How does a small binder hold a surface where charged side chains lie among greasy ones and exposed backbone? Polar groups give up water when they are buried, so they need partners in return. That is the problem posed by this largely acidic site on YedF, a bacterial sulfurtransferase-like selenium metabolism protein.

Target: MNPTKDNKKAVVLVFKGKGMGITNAQELKEKLANTFLTLLSGSNTLPKAICFYTDGVHLICQGSPILDILKDLEEKGVTLIACKTCLDYFNILDKVEVGIVGGMPDIISALWQADLVIEV

Starting nanobody: EVQVVESGGGLVQPGGSLRLSCAASGFTSSFSDYRIGWYRQAPGNQHERVAIIYRFGSANYPDSVKGRFTISRDNAKNTGYLQMNSLKSEDTAVYYCATFSGYASDGKAEYWGQGTQVTVSS

Predicted complex (target, then binder):
Amino acid sequence: MNPTKDNKKAVVLVFKGKGMGITNAQELKEKLANTFLTLLSGSNTLPKAICFYTDGVHLICQGSPILDILKDLEEKGVTLIACKTCLDYFNILDKVEVGIVGGMPDIISALWQADLVIEV
Amino acid sequence: EVQVVESGGGLVQPGGSLRLSCAASGFTSSFSDYRIGWYRQAPGNQHERVAIIYRFGSANYPDSVKGRFTISRDNAKNTGYLQMNSLKSEDTAVYYCATFSGYASDGKAEYWGQGTQVTVSS
Repeated sequence: MNPTKDNKKAVVLVFKGKGMGITNAQELKEKLANTFLTLLSGSNTLPKAICFYTDGVHLICQGSPILDILKDLEEKGVTLIACKTCLDYFNILDKVEVGIVGGMPDIISALWQADLVIEV
Repeated sequence: EVQVVESGGGLVQPGGSLRLSCAASGFTSSFSDYRIGWYRQAPGNQHERVAIIYRFGSANYPDSVKGRFTISRDNAKNTGYLQMNSLKSEDTAVYYCATFSGYASDGKAEYWGQGTQVTVSS
């Protein structure tokens, strides 16, 4: 059966932490995030957007270990949206390197337009 | 209103160099808050991004120009630059400068210039 040719057309990823998964092993979270995103980029399996809030907003700022892959994904058309409230809270708004700074309405819009939301 | 104007195009021989300038004005925020990209379009083709420079100076290039093209910015002059070295006939195109907002709240996320012709021919 070909149900409308795969109903999962718009995938949105969410990062709530400084990497993939929930663990105190920060280096592992970073390794997995880099591996996960690199494989998605290489396989042409691209999310429509990636949202970053709470601790995840650090990932789009100077010093982040995954900036290079995020820049690659953005160049390929993936929308990267970071929460302004979170960036302000951590006082790192001035360190945003990649993506766009958005409000909660922008994050809600991305999530509600998604066919599938994956919290990483 | 943001305005973007390219200059520096022209005719050059293979192996030669050109420096393109991208003068911007009218930003509601600081010019330094915008990313700057250079794109080119040859007849019959889609736009190809040949360089992008981020707010803090890091830059990315496609393999087709990596090592030959260098993007830079002078935020004090509201100007971006594209240094093009070791030019090939395949680099012949209209080159466009674009600026990109880093804020979703901006009414228009992209501002494009009108383009400058670069022709590489003997």

Numbering runs sequentially along each chain, not by an antibody scheme. All structures and outcomes here are computational predictions about the interface, not measurements.

## R35Q

Binder Arg35, in CDR1, forms a salt bridge with target Glu74. Would R35Q strengthen the grip?

No, the predicted grip weakens. No reliable pose emerges, but neutral glutamine cannot form the salt bridge, which may explain the loss.

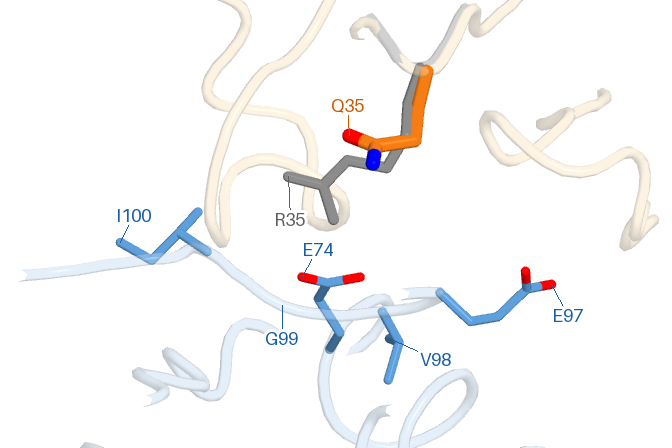
R35Q laid onto the earlier pose, with the old side chain gray, the new one orange, and target residues including Glu74 and Glu97 blue. Each close-up shows one of several predicted models, with close polar atoms joined by dashes; the text goes by what most predictions agree on, which may be fewer bonds.

## Y54F

Binder Tyr54, in CDR2, rests against target Lys71 and Glu97. Is Y54F harmful or helpful to the complex?

Harmful, by prediction, and the binder's placement becomes uncertain. Only the hydroxyl is removed, so it seems to matter, although tyrosine's contacts do not show why.

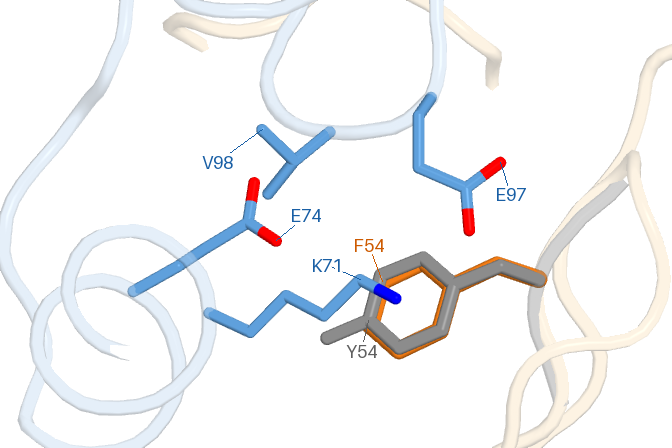
Y54F laid onto the earlier pose, beside target Lys71 and Glu97.

## S58D

Binder Ser58, in CDR2, hydrogen-bonds to target Lys71 and Glu97. Does S58D give better affinity than the best design so far?

No, predicted affinity is poorer. There is no dependable structure to inspect, but aspartate's charge may be repelled by target Glu97.

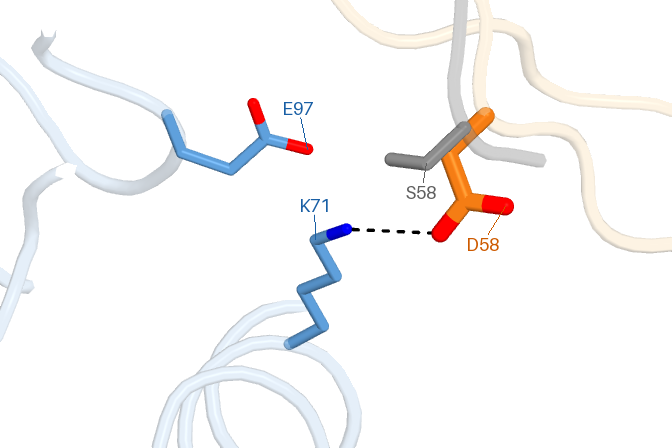
S58D beside target Lys71 and Glu97.

## A104L

Binder Ala104, in CDR3, shares a backbone hydrogen bond with target Val101. Does A104L help or hurt?

It hurts predicted binding and leaves the pose in doubt. Leucine may be too bulky where the two backbones meet.

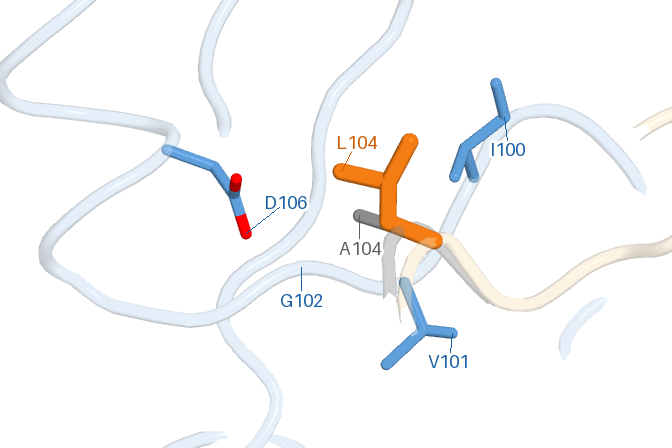
A104L beside target Ile100, Val101 and Asp106.

## R35Y

The starting design still leads, with its Arg35 paired to target Glu74. Does R35Y improve binding?

No, modelled binding is worse, with no trustworthy pose. Tyrosine, like glutamine, is uncharged, suggesting that hydrogen-bonding ability alone cannot stand in for arginine.

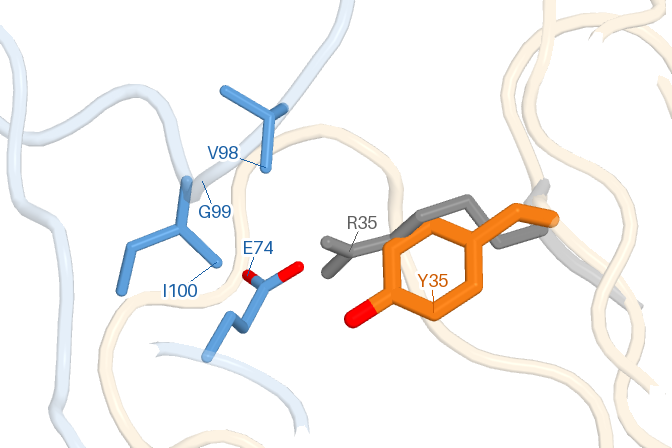
R35Y laid onto the earlier pose, beside target Glu74 and Val98.

## G102I

Binder Gly102, in CDR3, bonds backbone to backbone with target Val101. If G102I is introduced, is binding predicted to drop?

No, it is predicted to rise, and the replacement is carried forward. The backbone bond stays. Binder Arg35 gains a hydrogen bond to the backbone of target Gly99, while binder Ser58 loses its bond to target Glu97. Replacing flexible glycine may steady the loop.

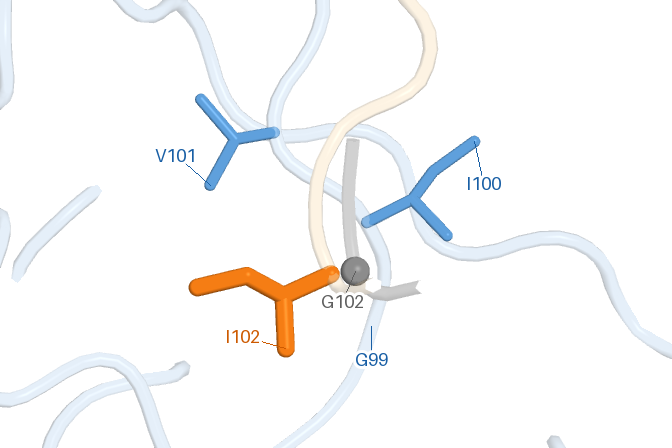
G102I beside target Gly99, Ile100 and Val101.

## Y54Q

Binder Tyr54 still lies against target Lys71 and Glu97. Would Y54Q tighten the hold?

No, the computed hold weakens. Glutamine only grazes target Glu74, Glu97 and Val98. Binder Phe56 gains contact with target Asp94, but binder Arg35 loses its salt bridge and framework Arg49 its packing against target Glu75. Tyrosine probably helps support neighbouring contacts.

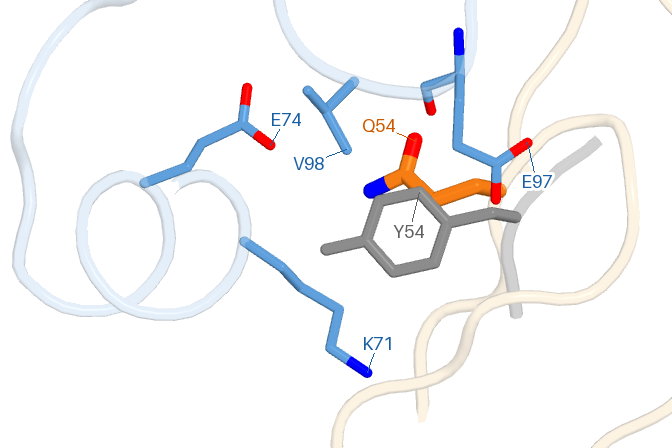
Y54Q beside target Lys71, Glu74, Glu97 and Val98.

## N60R

Binder Asn60, in CDR2, just brushes target Lys71. Is N60R harmful or helpful?

Very helpful, by prediction, and it joins G102I in the best design so far. Arginine lies along target Lys71 and forms a salt bridge with target Glu75, while binder Arg35 adds a bond to the backbone of target Glu97. Greater reach and positive charge likely suit this acidic helix.

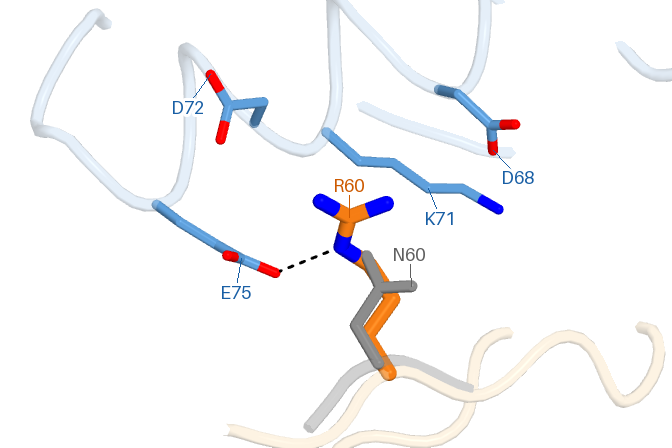
N60R beside target Lys71, Asp72 and Glu75.

## F56S

Binder Phe56, in CDR2, sits against target Gln62 and Lys95. Does F56S give better affinity than the best design so far?

Yes, predicted affinity improves, and the replacement is kept. Serine still touches Gln62 and hydrogen-bonds to target Glu97 through both backbone and side chain. Binder Arg55 now presses against target Asp94 and bonds to its backbone. A small polar residue may let the loop settle closer.

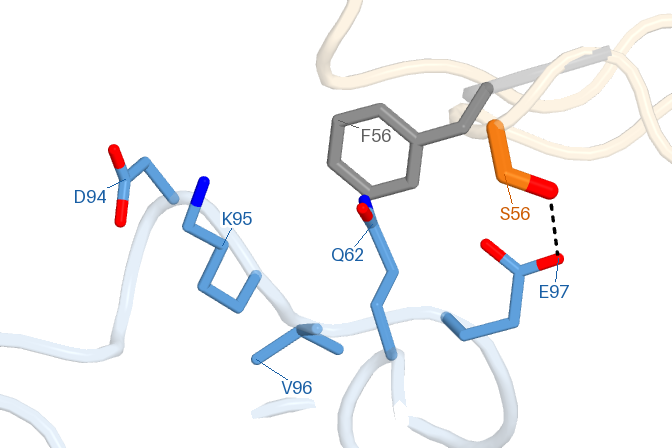
F56S beside target Gln62, Asp94, Lys95 and Glu97.

## Y54S

In this updated design, binder Tyr54 keeps its contacts with target Lys71 and Glu97. Does Y54S help or hurt?

It hurts predicted binding badly. Serine hydrogen-bonds to Glu97, but binder Arg35 loses its links to target Glu74 and Glu97, and binder Ser56 its backbone bond to Glu97. Taken together, the replacements here suggest that both ring and hydroxyl matter.

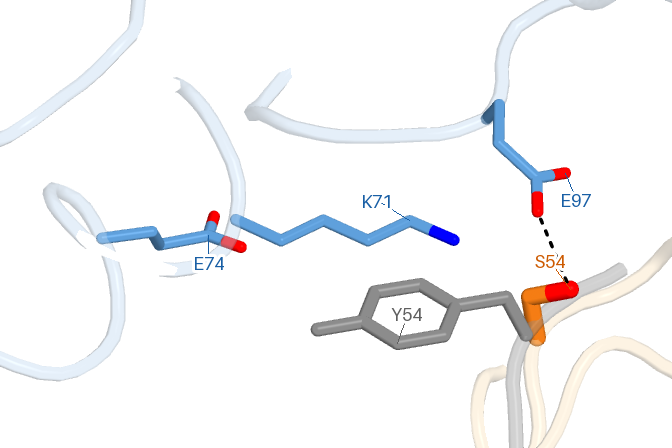
Y54S beside target Lys71, Glu74 and Glu97.

## R60Y

Binder Arg60 now forms salt bridges with target Asp72 and Glu75 while lying along Lys71. Does R60Y improve binding?

No, computed binding is far worse. Tyrosine rests on target Glu75 but forms no salt bridge, so bulk apparently cannot substitute for charge.

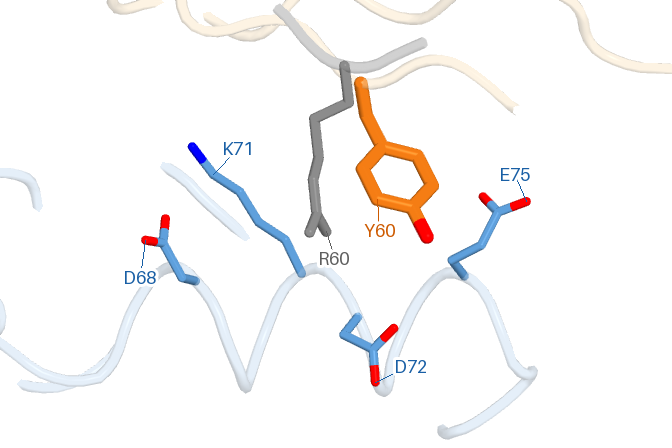
R60Y beside target Lys71, Asp72 and Glu75.

## I102P

Binder Ile102 now nestles against target Val96 and Val101, keeping its backbone bond to the latter. With I102P, is binding predicted to drop?

No, it is predicted to stay about level, and isoleucine is retained. Proline keeps the backbone bond without the packing, while binder Arg35, Arg55 and Ser58 lose hydrogen bonds to target Glu97, Val96 and Lys71, respectively. Both isoleucine and proline restrict the backbone, which may matter more here than greasy contact.

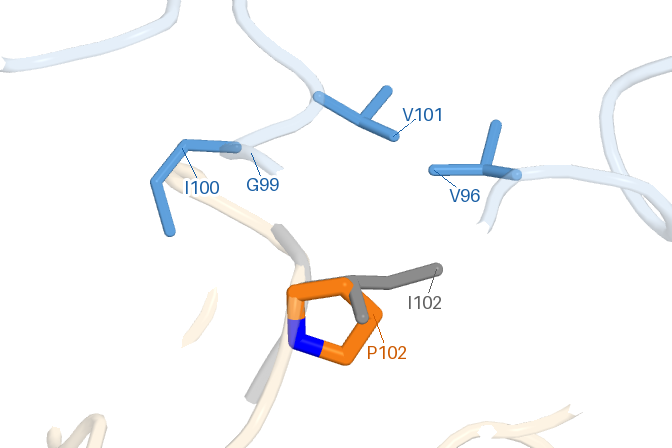
I102P beside target Val96 and Val101.

## R35S

Besides pairing with target Glu74, binder Arg35 now touches target Val98 and bonds to the backbone at Glu97 and Gly99. Would R35S strengthen the grip?

No, the predicted grip weakens sharply. Serine finds no lasting contact and the binder shifts, its Arg55 leaving target Asp94 and its Ser58 losing the bond to target Lys71. Arginine's charge and reach seem to anchor the pose.

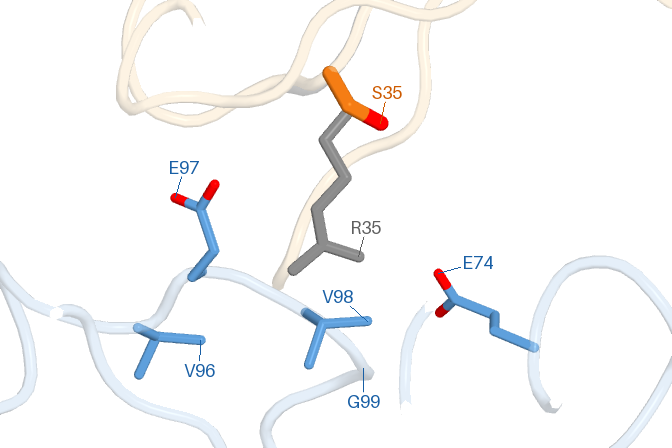
R35S beside target Glu74, Glu97, Val98 and Gly99.

## R55W

Binder Arg55, in CDR2, hydrogen-bonds to the target backbone at Leu93, Asp94 and Val96, and leans on Asp94. Is R55W harmful or helpful?

Very harmful, by prediction. Tryptophan settles against target Val96, the pose moves, and binder Arg35 loses contacts with target Glu97, Val98 and Gly99. The ring probably cannot replace arginine's fan of hydrogen-bond donors.

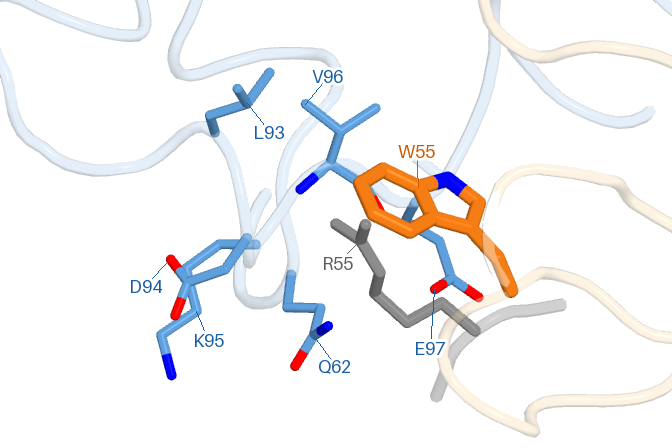
R55W beside target Leu93, Asp94 and Val96.

## Y103V

Binder Tyr103, in CDR3, lies against target Val101. Does Y103V give better affinity than the best design so far?

No, predicted affinity is much poorer. The new valine scarcely reaches target Val101, suggesting that a greasy side chain here must also be large enough.

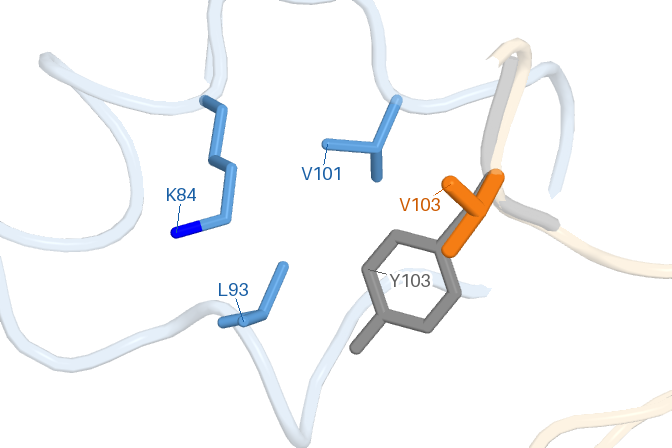
Y103V beside target Lys84, Leu93 and Val101.

## R55L

Binder Arg55 still holds the target backbone at Leu93, Asp94 and Val96. Does R55L help or hurt?

It hurts predicted binding greatly, and no convincing pose emerges. Leucine's side chain donates no hydrogen bonds, which fits the explanation offered for tryptophan.

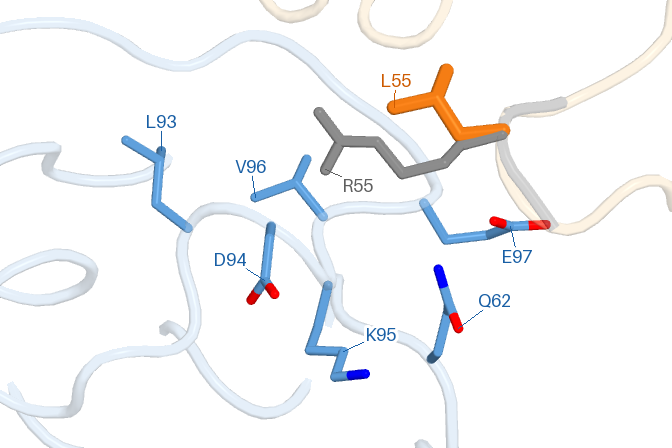
R55L laid onto the earlier pose, beside target Leu93, Asp94 and Val96.

## What this target wants

The best design overall carries G102I, N60R and F56S. It is predicted to bind far better than the start, with a confidently modelled interface.

Its sequence: EVQVVESGGGLVQPGGSLRLSCAASGFTSSFSDYRIGWYRQAPGNQHERVAIIYRSGSARYPDSVKGRFTISRDNAKNTGYLQMNSLKSEDTAVYYCATFSIYASDGKAEYWGQGTQVTVSS

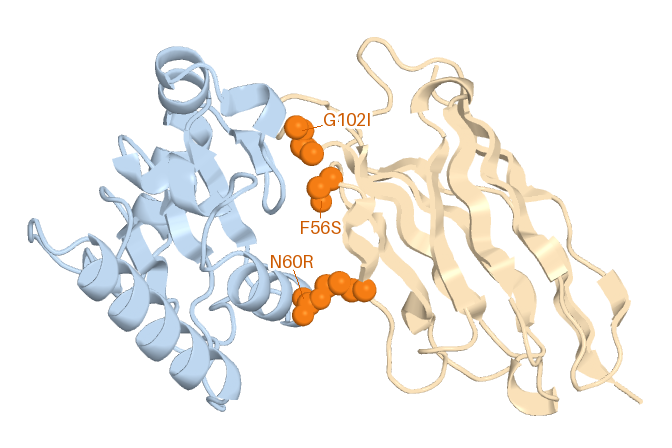
The whole final complex, with the target pale blue, the binder pale orange and the side chains changed from the start as orange spheres.

The predictions favor long, positive side chains on the binder: Arg35 for target Glu74 and nearby backbone, Arg55 for the target backbone around Asp94, and Arg60 for target Asp72 and Glu75. Framework Arg49 also pairs with Glu75, though no replacement tests it.

Around these, they favor binder Tyr54 and Tyr103 for packing, and small polar serines at 56 and 58. Where CDR3 meets the backbone of target Val101, they favor a residue stiffer than glycine at binder position 102 and a small one at 104. They disfavor uncharged residues at binder positions 35, 55 and 60, loss of the ring or hydroxyl at 54, a short side chain at 103, negative charge at 58 and added bulk at 104.